User: I want to learn what makes a nanobody better against one particular target. What are we looking at?

Advisor: The target is the energy transducer TonB from a Sphingosinicella species, possibly just one domain of it. TonB proteins pass energy from the inner membrane to transporters in the outer membrane. Nothing here was measured at the bench: the structures and the effects of every mutation alike are computed predictions.

Target: MLPKSAYAKGDPVTEPPPLPDGAVAAVPRTGFAWLVQDNDYPPEALRKNAQGSVGFEVWVSAKGRAEACIVTQTSGSRALDDATCRIVSTRARFKPARGAAGEPLRDRVRSSLGWYLERPGAR

Starting nanobody: EVQLVESGGGLVQAGESLRLSCAASGSITNIKRMGWYRQPPGKQREGVAAIFPSGPIFYAESVKGRFAISKANAKNTVYLQMNSLRPEDTAVYYCKVETRAGDYWGQGTQVTVSS

Predicted structure:
Amino acid sequence: MLPKSAYAKGDPVTEPPPLPDGAVAAVPRTGFAWLVQDNDYPPEALRKNAQGSVGFEVWVSAKGRAEACIVTQTSGSRALDDATCRIVSTRARFKPARGAAGEPLRDRVRSSLGWYLERPGAR
Amino acid sequence: EVQLVESGGGLVQAGESLRLSCAASGSITNIKRMGWYRQPPGKQREGVAAIFPSGPIFYAESVKGRFAISKANAKNTVYLQMNSLRPEDTAVYYCKVETRAGDYWGQGTQVTVSS
């Protein structure tokens, strides 16, 4: 396990199986960057001017909710990595994957979240 | 009542740049986030970039590295520098200011990128 699971609701889950032929993949209902709220930037990351992109994989339930979030590429900041999976696990909503007959399925969604500070390129 | 006014839209060729500006006509207090959204033809409105008063900035993955959001220190003005424009960036671009009391939207400015 790369970093420890940052957040999962309920009992531990196993990796979703591959989607069958003809299935439609899960889709986030909004971009992950839009889940971030005021004051979500971790204070320790702010103090260090830490920035970077966190790669992650979300295991999506058949109901369109995050079951687990796993950091797949570190930003270089544990605080940013942890905040990403916490936010995604608690706030992300999905259109679930569907099989060829329209039945909802579990899936995984890979993406990234970039953390940037307004840094005057000039000052 | 506060109005948000966008400017800087237009028709450009792929690879060119545009700079959008959004200015408030009045005083806005308790700002939580300022940003740019866009609505491509026949599609739903999507977020493009956001900036928080404390400095954090977020981008949609599709525009990261090409677009830059900034704000004027003077007040209540937000900018979107759009570089390396592509036909898929064609949309009406909206400014949004989110506050504790509610959200303000601009009327939109058309950006059209031809190949």
């Amino acid at each position: 396990m790369l970093p420890k699971s940052a957040y999962a609701k309920g009992d531990p889950v196993t990796e979703p199986p591959p989607l069958p032929d003809g299935a439609v993949a899960a889709v986030p209902r909004t971009g992950f960057a839009w889940l971030v709220q005021d004051n979500d930037y971790p204070p320790e990351a702010l103090r260090k001017n830490a920035q970077g992109s966190v790669g992650f994989e979300v295991w999506v339930s058949a109901k369109g909710r995050a079951e687990a979030c796993i950091v797949t590429q570190t930003s270089g900041s544990r605080a940013l990595d942890d905040a990403t999976c916490r936010i995604v696990s608690t706030r992300a909503r999905f259109k679930p994957a569907r099989g060829a007959a329209g039945e909802p399925l579990r899936d995984r969604v890979r993406s990234s979240l970039g953390w940037y500070l307004e840094r005057p390129g000039a000052r | 009542e506060v109005q948000l006014v966008e400017s800087g839209g237009g028709l450009v060729q792929a690879g060119e740049s545009l700079r959008l500006s959004c200015a408030a006509s009045g005083s806005i207090t308790n700002i939580k986030r300022m940003g740019w959204y866009r609505q491509p033809p026949g599609k739903q409105r999507e977020g493009v970039a956001a900036i928080f008063p404390s400095g954090p900035i977020f981008y949609a993955e599709s525009v990261k590295g090409r677009f830059a959001i900034s704000k004027a220190n003077a007040k209540n003005t937000v900018y979107l520098q759009m570089n390396s424009l592509r036909p898929e960036d064609t949309a009406v671009y909206y400014c949004k200011v989110e506050t504790r009391a509610g959200d303000y939207w601009g009327q939109g400015t058309q950006v059209t990128v031809s190949s």

User: How does the starting design sit on the target?

Advisor: Numbering simply counts along each chain. In the model, the binder leans mainly on its CDR2. I57 and G55 pair backbone to backbone with the target's Y116 and E118, and I57 also rests against both side chains. F52 covers V36, Q37 and D38 of a target loop, P56 sits over Y41 and L117, F58 lies against V36 and W115, and Y59 stacks against Y116. I51 touches E118, and A50 touches W34.

Around that loop, R33 in CDR1 hydrogen-bonds to the backbone of V36. From the framework, Y37 meets W34, E61 hydrogen-bonds to S112, K64 lies along Y116, and K71 forms a salt bridge with E118. This design is the first parent.

User: Start with S54 in CDR2, which only grazes the target's D38. Would S54Q help or hurt the interaction with the target?

Advisor: Hurt, by prediction, and plainly so. The parent stays as it is. The model of this mutant is too uncertain to say where Q54 goes, so the contacts offer no explanation.

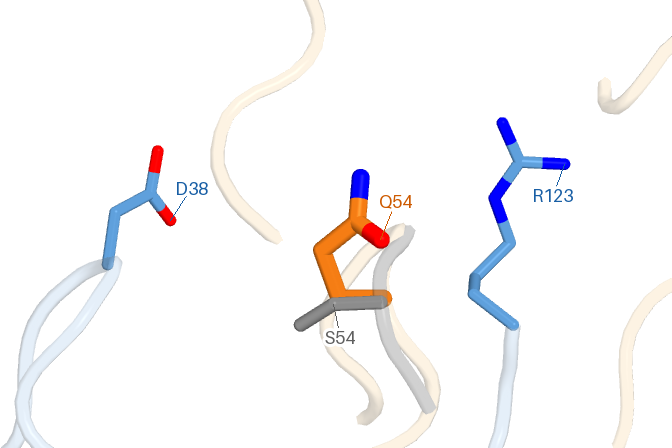
S54Q on the starting design, with target residues D38 and R123; the old side chain is gray, the new one orange and the target's residues blue. Here and below, any dashes link polar atoms that lie close in one sampled model; some don't hold up in repeat predictions, and the text doesn't count them.

User: Next, P56, also in CDR2, which sits against Y41 and L117 of the target. P56I: good idea or bad idea for binding?

Advisor: Neither, really. Predicted binding holds about steady, so the parent is unchanged. I56 keeps Y41 but loses L117. Nearby, S54 gains a hydrogen bond to D38 and F58 reaches A33, while K71 no longer packs against E118. The gains and losses may roughly cancel.

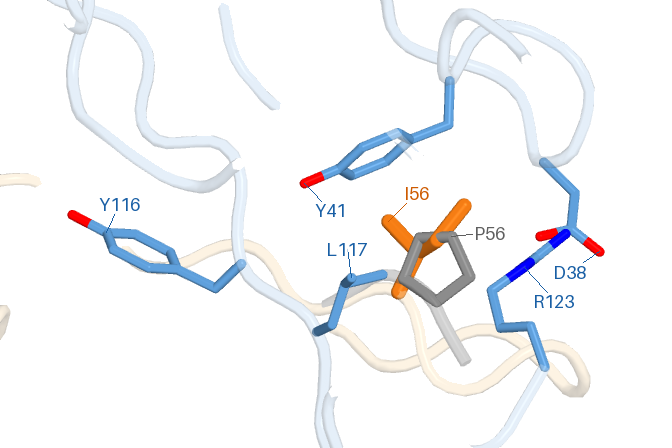
P56I, with target residues D38, Y41, Y116, L117 and R123.

User: Same parent, same proline over Y41 and L117, but a big aromatic ring instead. Does P56F make the binder–target association less stable?

Advisor: No, its predicted stability is about the same, and the parent stays put. F56 spreads wider, touching D38, Y41, L46 and L117. R33 also picks up W34, and S54 hydrogen-bonds to D38, but K71 again loses its packing against E118. The larger ring finds more surface, yet that seems to bring no net benefit.

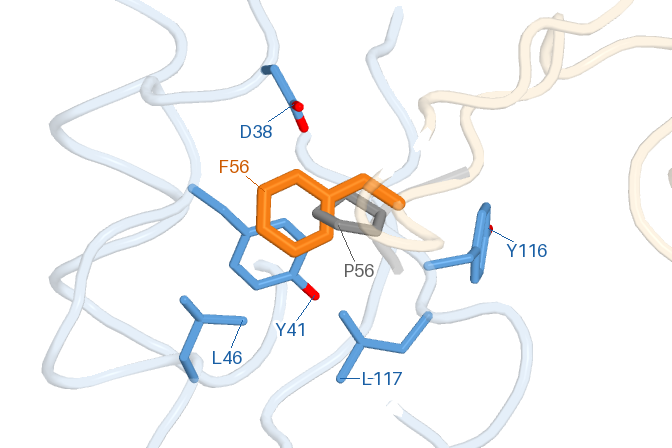
P56F, with target residues D38, Y41, L46, Y116 and L117.

User: Now F58 in CDR2, whose ring lies against V36 and W115. Does F58Y leave the binding affinity of the binder intact?

Advisor: No, predicted affinity increases, and by a large margin. This mutant becomes the new parent, so position 58 is now tyrosine. Y58 keeps both V36 and W115. Two new hydrogen bonds appear elsewhere: Y37 to W34, and K64 to S112. The likely reason is that tyrosine keeps the aromatic ring while adding a polar hydroxyl that this mixed surface tolerates well.

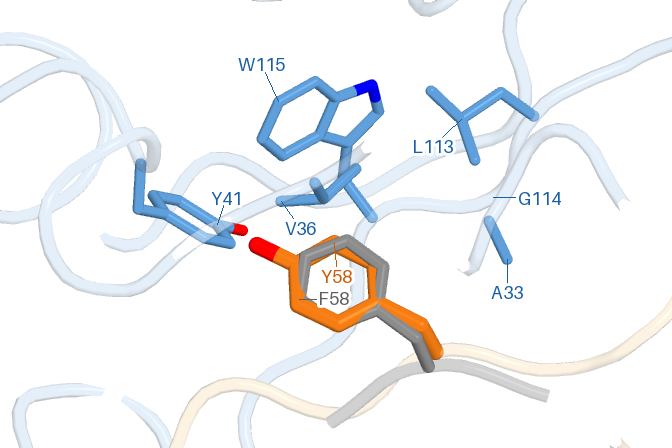
F58Y, with target residues A33, V36, Y41, L113, G114 and W115.

User: On that new parent, P56 still covers Y41 and L117. Sort P56L into one of three bins: stronger binder, weaker binder, or no change.

Advisor: Weaker binder, with a large predicted drop. The parent is kept. The modelled placement of L56 isn't reliable enough to read contacts from, so the cause stays open. Leucine is greasy, much like isoleucine, which makes the result hard to explain by polarity. Bear in mind, though, that P56I was judged on the earlier parent.

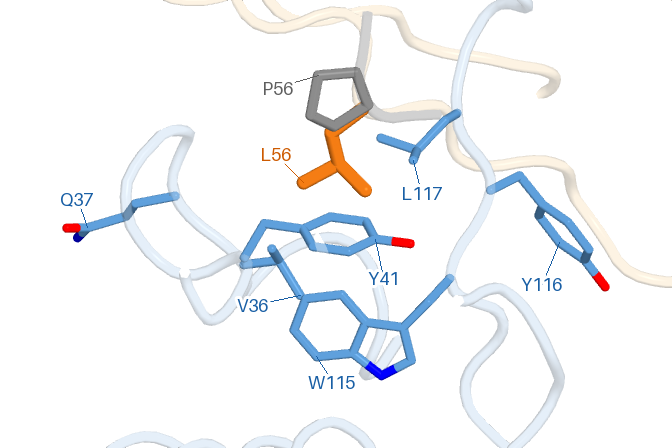
P56L, with target residues V36, Q37, Y41, W115, Y116 and L117.

User: Back to position 58, where the tyrosine rests on V36 and W115. Does the Y58V variant lose or gain affinity relative to the parent?

Advisor: It loses affinity, according to the prediction; the drop is plain, and the parent stands. V58 touches A33 and V36 but no longer W115. R33 now meets W34, while the hydrogen bond between K64 and S112 disappears. Valine has no ring and no hydroxyl, so it probably can't replace what tyrosine offers beside W115.

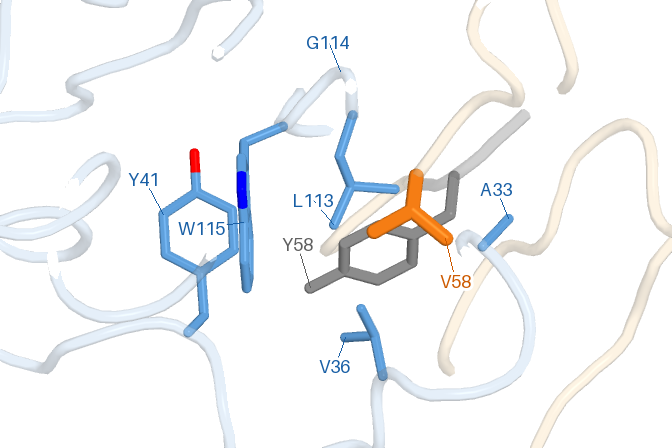
Y58V, with target residues A33, V36, Y41, L113, G114 and W115.

User: I57 is in the middle of CDR2, paired through its backbone with Y116 and resting against Y116 and E118. Would I57R help or hurt?

Advisor: Hurt, and the predicted loss is large. The parent carries on unchanged. R57 keeps the backbone pairing and the contact with E118, and its side chain hydrogen-bonds to the backbone of L117. What goes missing is the packing against Y116, along with I51's contact with E118. A long charged side chain is probably a poor substitute for a compact greasy one here, even with an acidic residue close by.

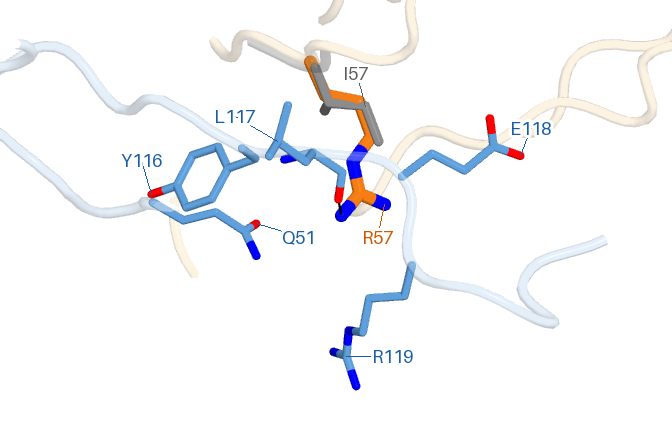
I57R, with target residues Q51, Y116, L117, E118 and R119.

User: Then G55, also in CDR2. It has no side chain, and its backbone pairs with that of E118. G55Y: good idea or bad idea?

Advisor: Bad idea; predicted binding falls sharply, and the parent remains. The model gives no trustworthy position for Y55. A plausible reason is size: a bulky side chain may not fit where the glycine backbone runs so close to the target.

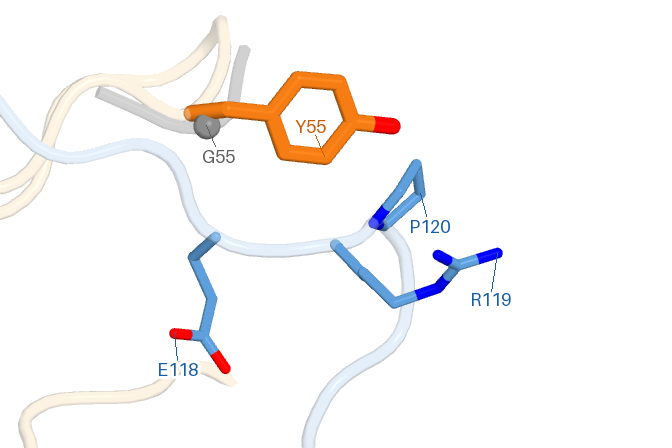
G55Y, with target residues E118, R119 and P120.

User: F52 in CDR2 rests on Q37 and D38 in the current parent. Does F52P make the association less stable?

Advisor: Yes, much less stable by prediction, so the parent holds its place. Contacts for P52 can't be read with any confidence. The simplest inference is that proline gives up the broad aromatic face that phenylalanine lays over the loop.

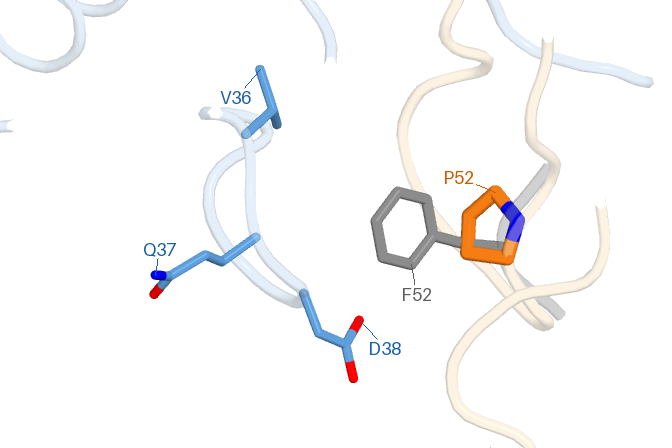
F52P, laid onto the earlier design's pose, with target residues V36, Q37 and D38.

User: Let me retry S54Q now that position 58 is tyrosine. In this parent S54 makes only a light contact with R123. Does the mutation leave the affinity intact?

Advisor: No, predicted affinity goes up, by a clear if not dramatic step. This mutant becomes the parent, which now carries both Y58 and Q54. The new side chain makes just a slight contact with D38, so the contacts don't explain the gain. Nor do they show why the same mutation does worse on the starting design. The useful point is that a mutation's predicted effect can depend on its background.

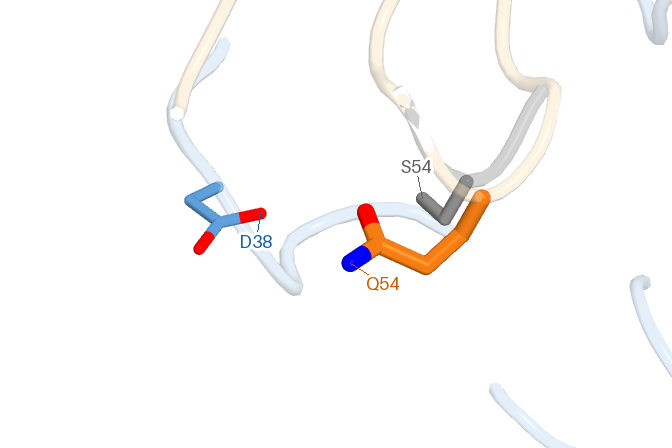
S54Q on the parent carrying Y58, with target residue D38.

User: With both changes in place, consider Y59 at the end of CDR2, stacked against the target's Y116. Sort Y59D: stronger, weaker, or no change?

Advisor: Weaker, by a large predicted margin, and the parent is retained. The whole binder settles differently in the model. D59 has only faint contacts with A33, G114 and Y116. R33 now hydrogen-bonds to the backbone of W34 and F52 reaches V36, but G55's pairing with E118, P56's contact with L117 and K64's hydrogen bond to S112 are all gone. Swapping an aromatic ring for a small negative charge probably removes an anchor at Y116.

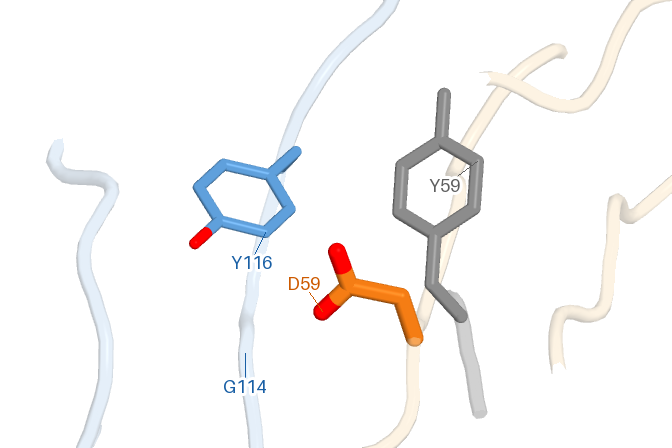
Y59D, with target residues G114 and Y116.

User: P56 again, over Y41 and L117. Does P56H lose or gain affinity relative to the parent?

Advisor: It loses a great deal of affinity in the prediction, leaving the parent as it was. H56 still meets Y41 but not L117. E61 no longer packs against S112, nor K71 against E118. Those losses alone don't settle the matter: P56I also gave up L117 and the K71 packing, yet came out even on the starting design.

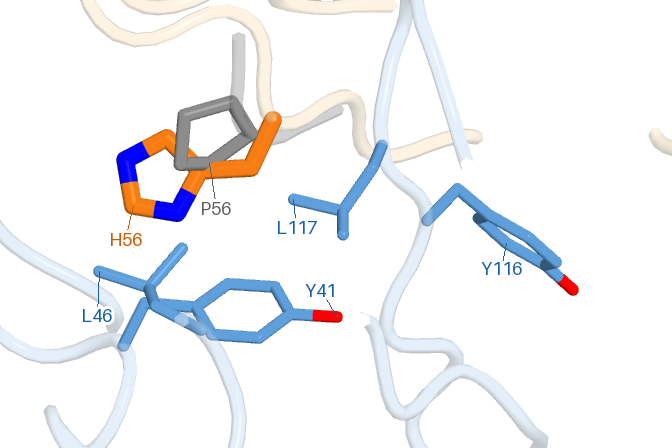
P56H, with target residues Y41, L46, Y116 and L117.

User: And I57, paired with Y116 through its backbone and resting against Y116 and E118? Would trimming it, I57A, help or hurt?

Advisor: Hurt, with another large predicted loss. The parent is unaltered. The model doesn't place A57 firmly enough to list its contacts. Alanine is greasy but small, so the likely problem is missing bulk against Y116 and E118. That fits with I57R, which also lost the packing on Y116.

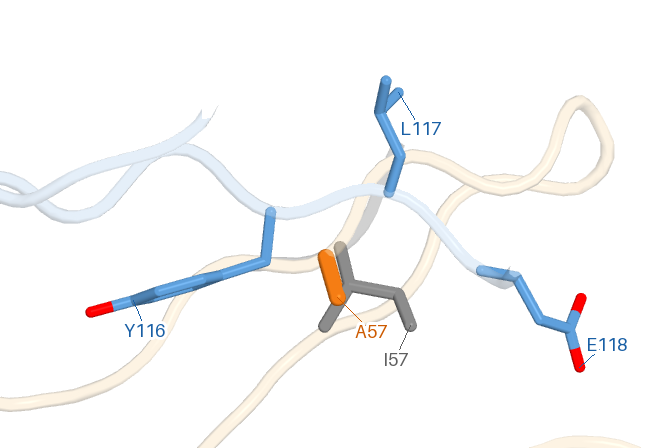
I57A, with target residues Y116, L117 and E118.

User: F52 lies over Q37 and D38. A phenylalanine-to-tyrosine swap adds just one hydroxyl. F52Y: good idea or bad idea for binding?

Advisor: Bad idea; predicted binding drops heavily, and the parent persists. Y52 gains a side-chain hydrogen bond to the backbone of V36 and stays against D38, but loses its packing on Q37. The ring is still there, so the added polar group is the likely culprit. The extra hydrogen bond evidently doesn't make up for it.

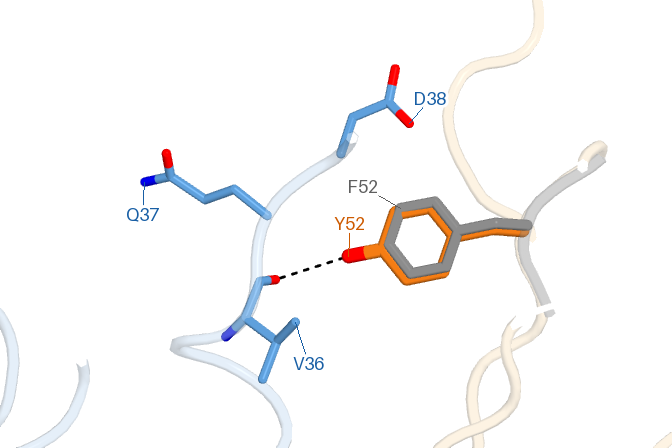
F52Y, with target residues V36, Q37 and D38.

User: Y58 sits against V36 and W115. Does Y58H make the association less stable?

Advisor: Yes, far less stable, the prediction says. The parent keeps its tyrosine. H58 moves to A33 and V36 and hydrogen-bonds to the backbone of G114, but W115 is lost, just as with Y58V. K64's hydrogen bond to S112 vanishes, as does the packing of E61 on S112 and of K71 on E118. Histidine's smaller, more polar ring probably covers W115 less well than tyrosine's.

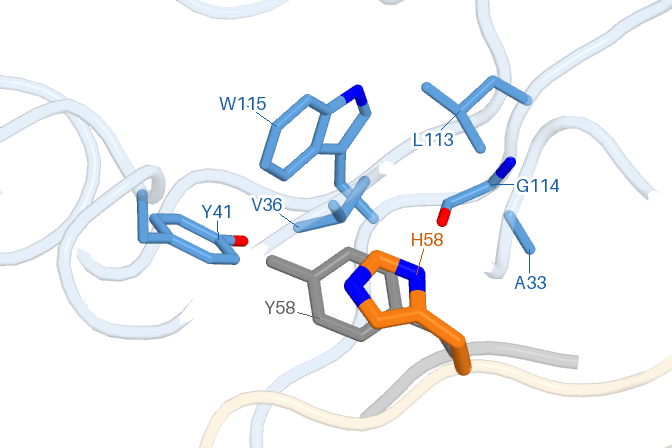
Y58H, with target residues A33, V36, Y41, L113, G114 and W115.

User: I51, early in CDR2, rests against E118. Does I51L leave the affinity intact?

Advisor: No, affinity is predicted to drop a long way, so the parent is not replaced. L51 only skims E118, and R33 loses its hydrogen bond to the backbone of V36. Leucine matches isoleucine in size and greasiness but branches differently, so side-chain shape is the likeliest reason.

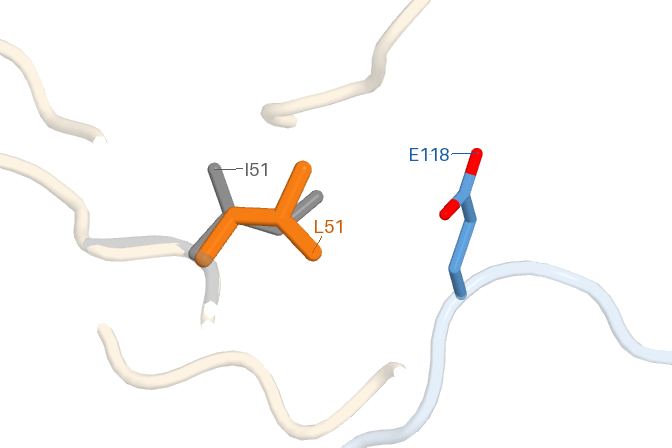
I51L, with target residue E118.

User: Now G55 with a charged side chain, since its backbone pairs with an acidic residue, E118. Sort G55K: stronger, weaker, or no change?

Advisor: Weaker, and by a wide predicted margin; the parent survives intact. K55 can't be placed reliably in the model. A positive charge near E118 sounds attractive, but G55Y fares badly too, which suggests that position 55 has little room for any large side chain.

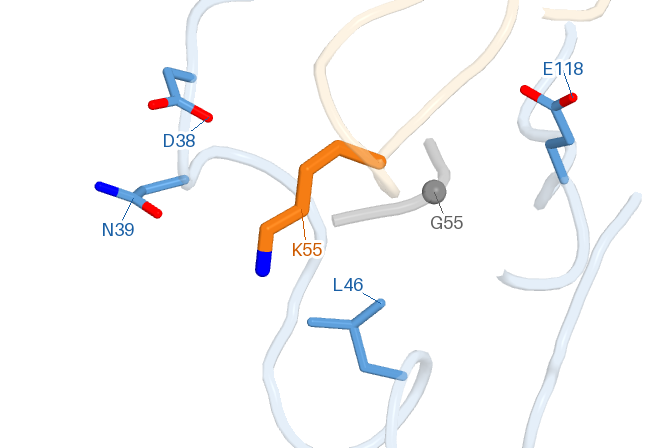
G55K, with target residues D38, N39, L46 and E118.

User: So which design comes out on top?

Advisor: The starting nanobody with two mutations, F58Y and S54Q. It is predicted to bind far better than the start, though confidence in its modelled interface is only moderate, and whether it really binds is unknown.

Best design: EVQLVESGGGLVQAGESLRLSCAASGSITNIKRMGWYRQPPGKQREGVAAIFPQGPIYYAESVKGRFAISKANAKNTVYLQMNSLRPEDTAVYYCKVETRAGDYWGQGTQVTVSS

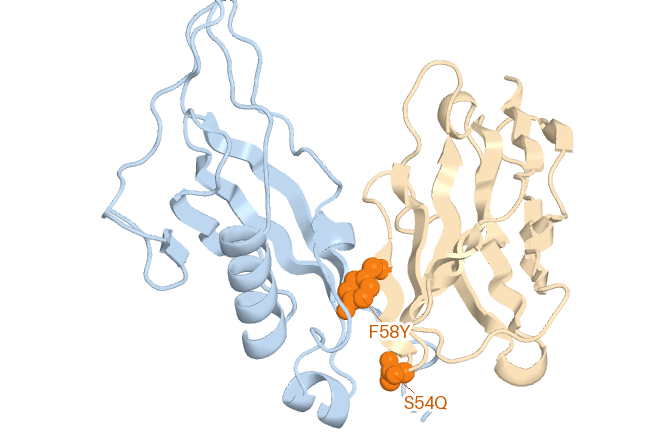
The whole final complex, target pale blue and binder pale orange, with the side chains that differ from the start shown as orange spheres.

User: What does this target want from a binder?

Advisor: The predictions favor a CDR2 that lies snugly along the target's strand from S111 to L117, on to E118, and against the loop around V36 to Y41.

Position 58 favors tyrosine, which combines a ring against W115 with a hydroxyl; phenylalanine, valine and histidine all look weaker. Position 52 favors a plain phenylalanine over Q37 and D38, since both proline and tyrosine cost a lot. Position 57 favors a greasy side chain of isoleucine's size against Y116, neither cut down to alanine nor swapped for arginine. Position 51 favors isoleucine over leucine, and position 59 an aromatic ring over an acid. Position 55 favors glycine, with large side chains best avoided.

Two positions call for more caution. At 56, proline is the safe choice: isoleucine and phenylalanine look neutral on the starting design, while leucine and histidine look much worse once Y58 is present. At 54, glutamine is favored only alongside Y58, for reasons the contacts don't reveal.

R33, Y37, E61, K64 and K71 were never mutated, so their worth is inferred from contacts alone. The clearest chemical match is K71, whose positive charge faces the negative E118. Keeping these supports in place while adjusting CDR2 is the course the predictions favor.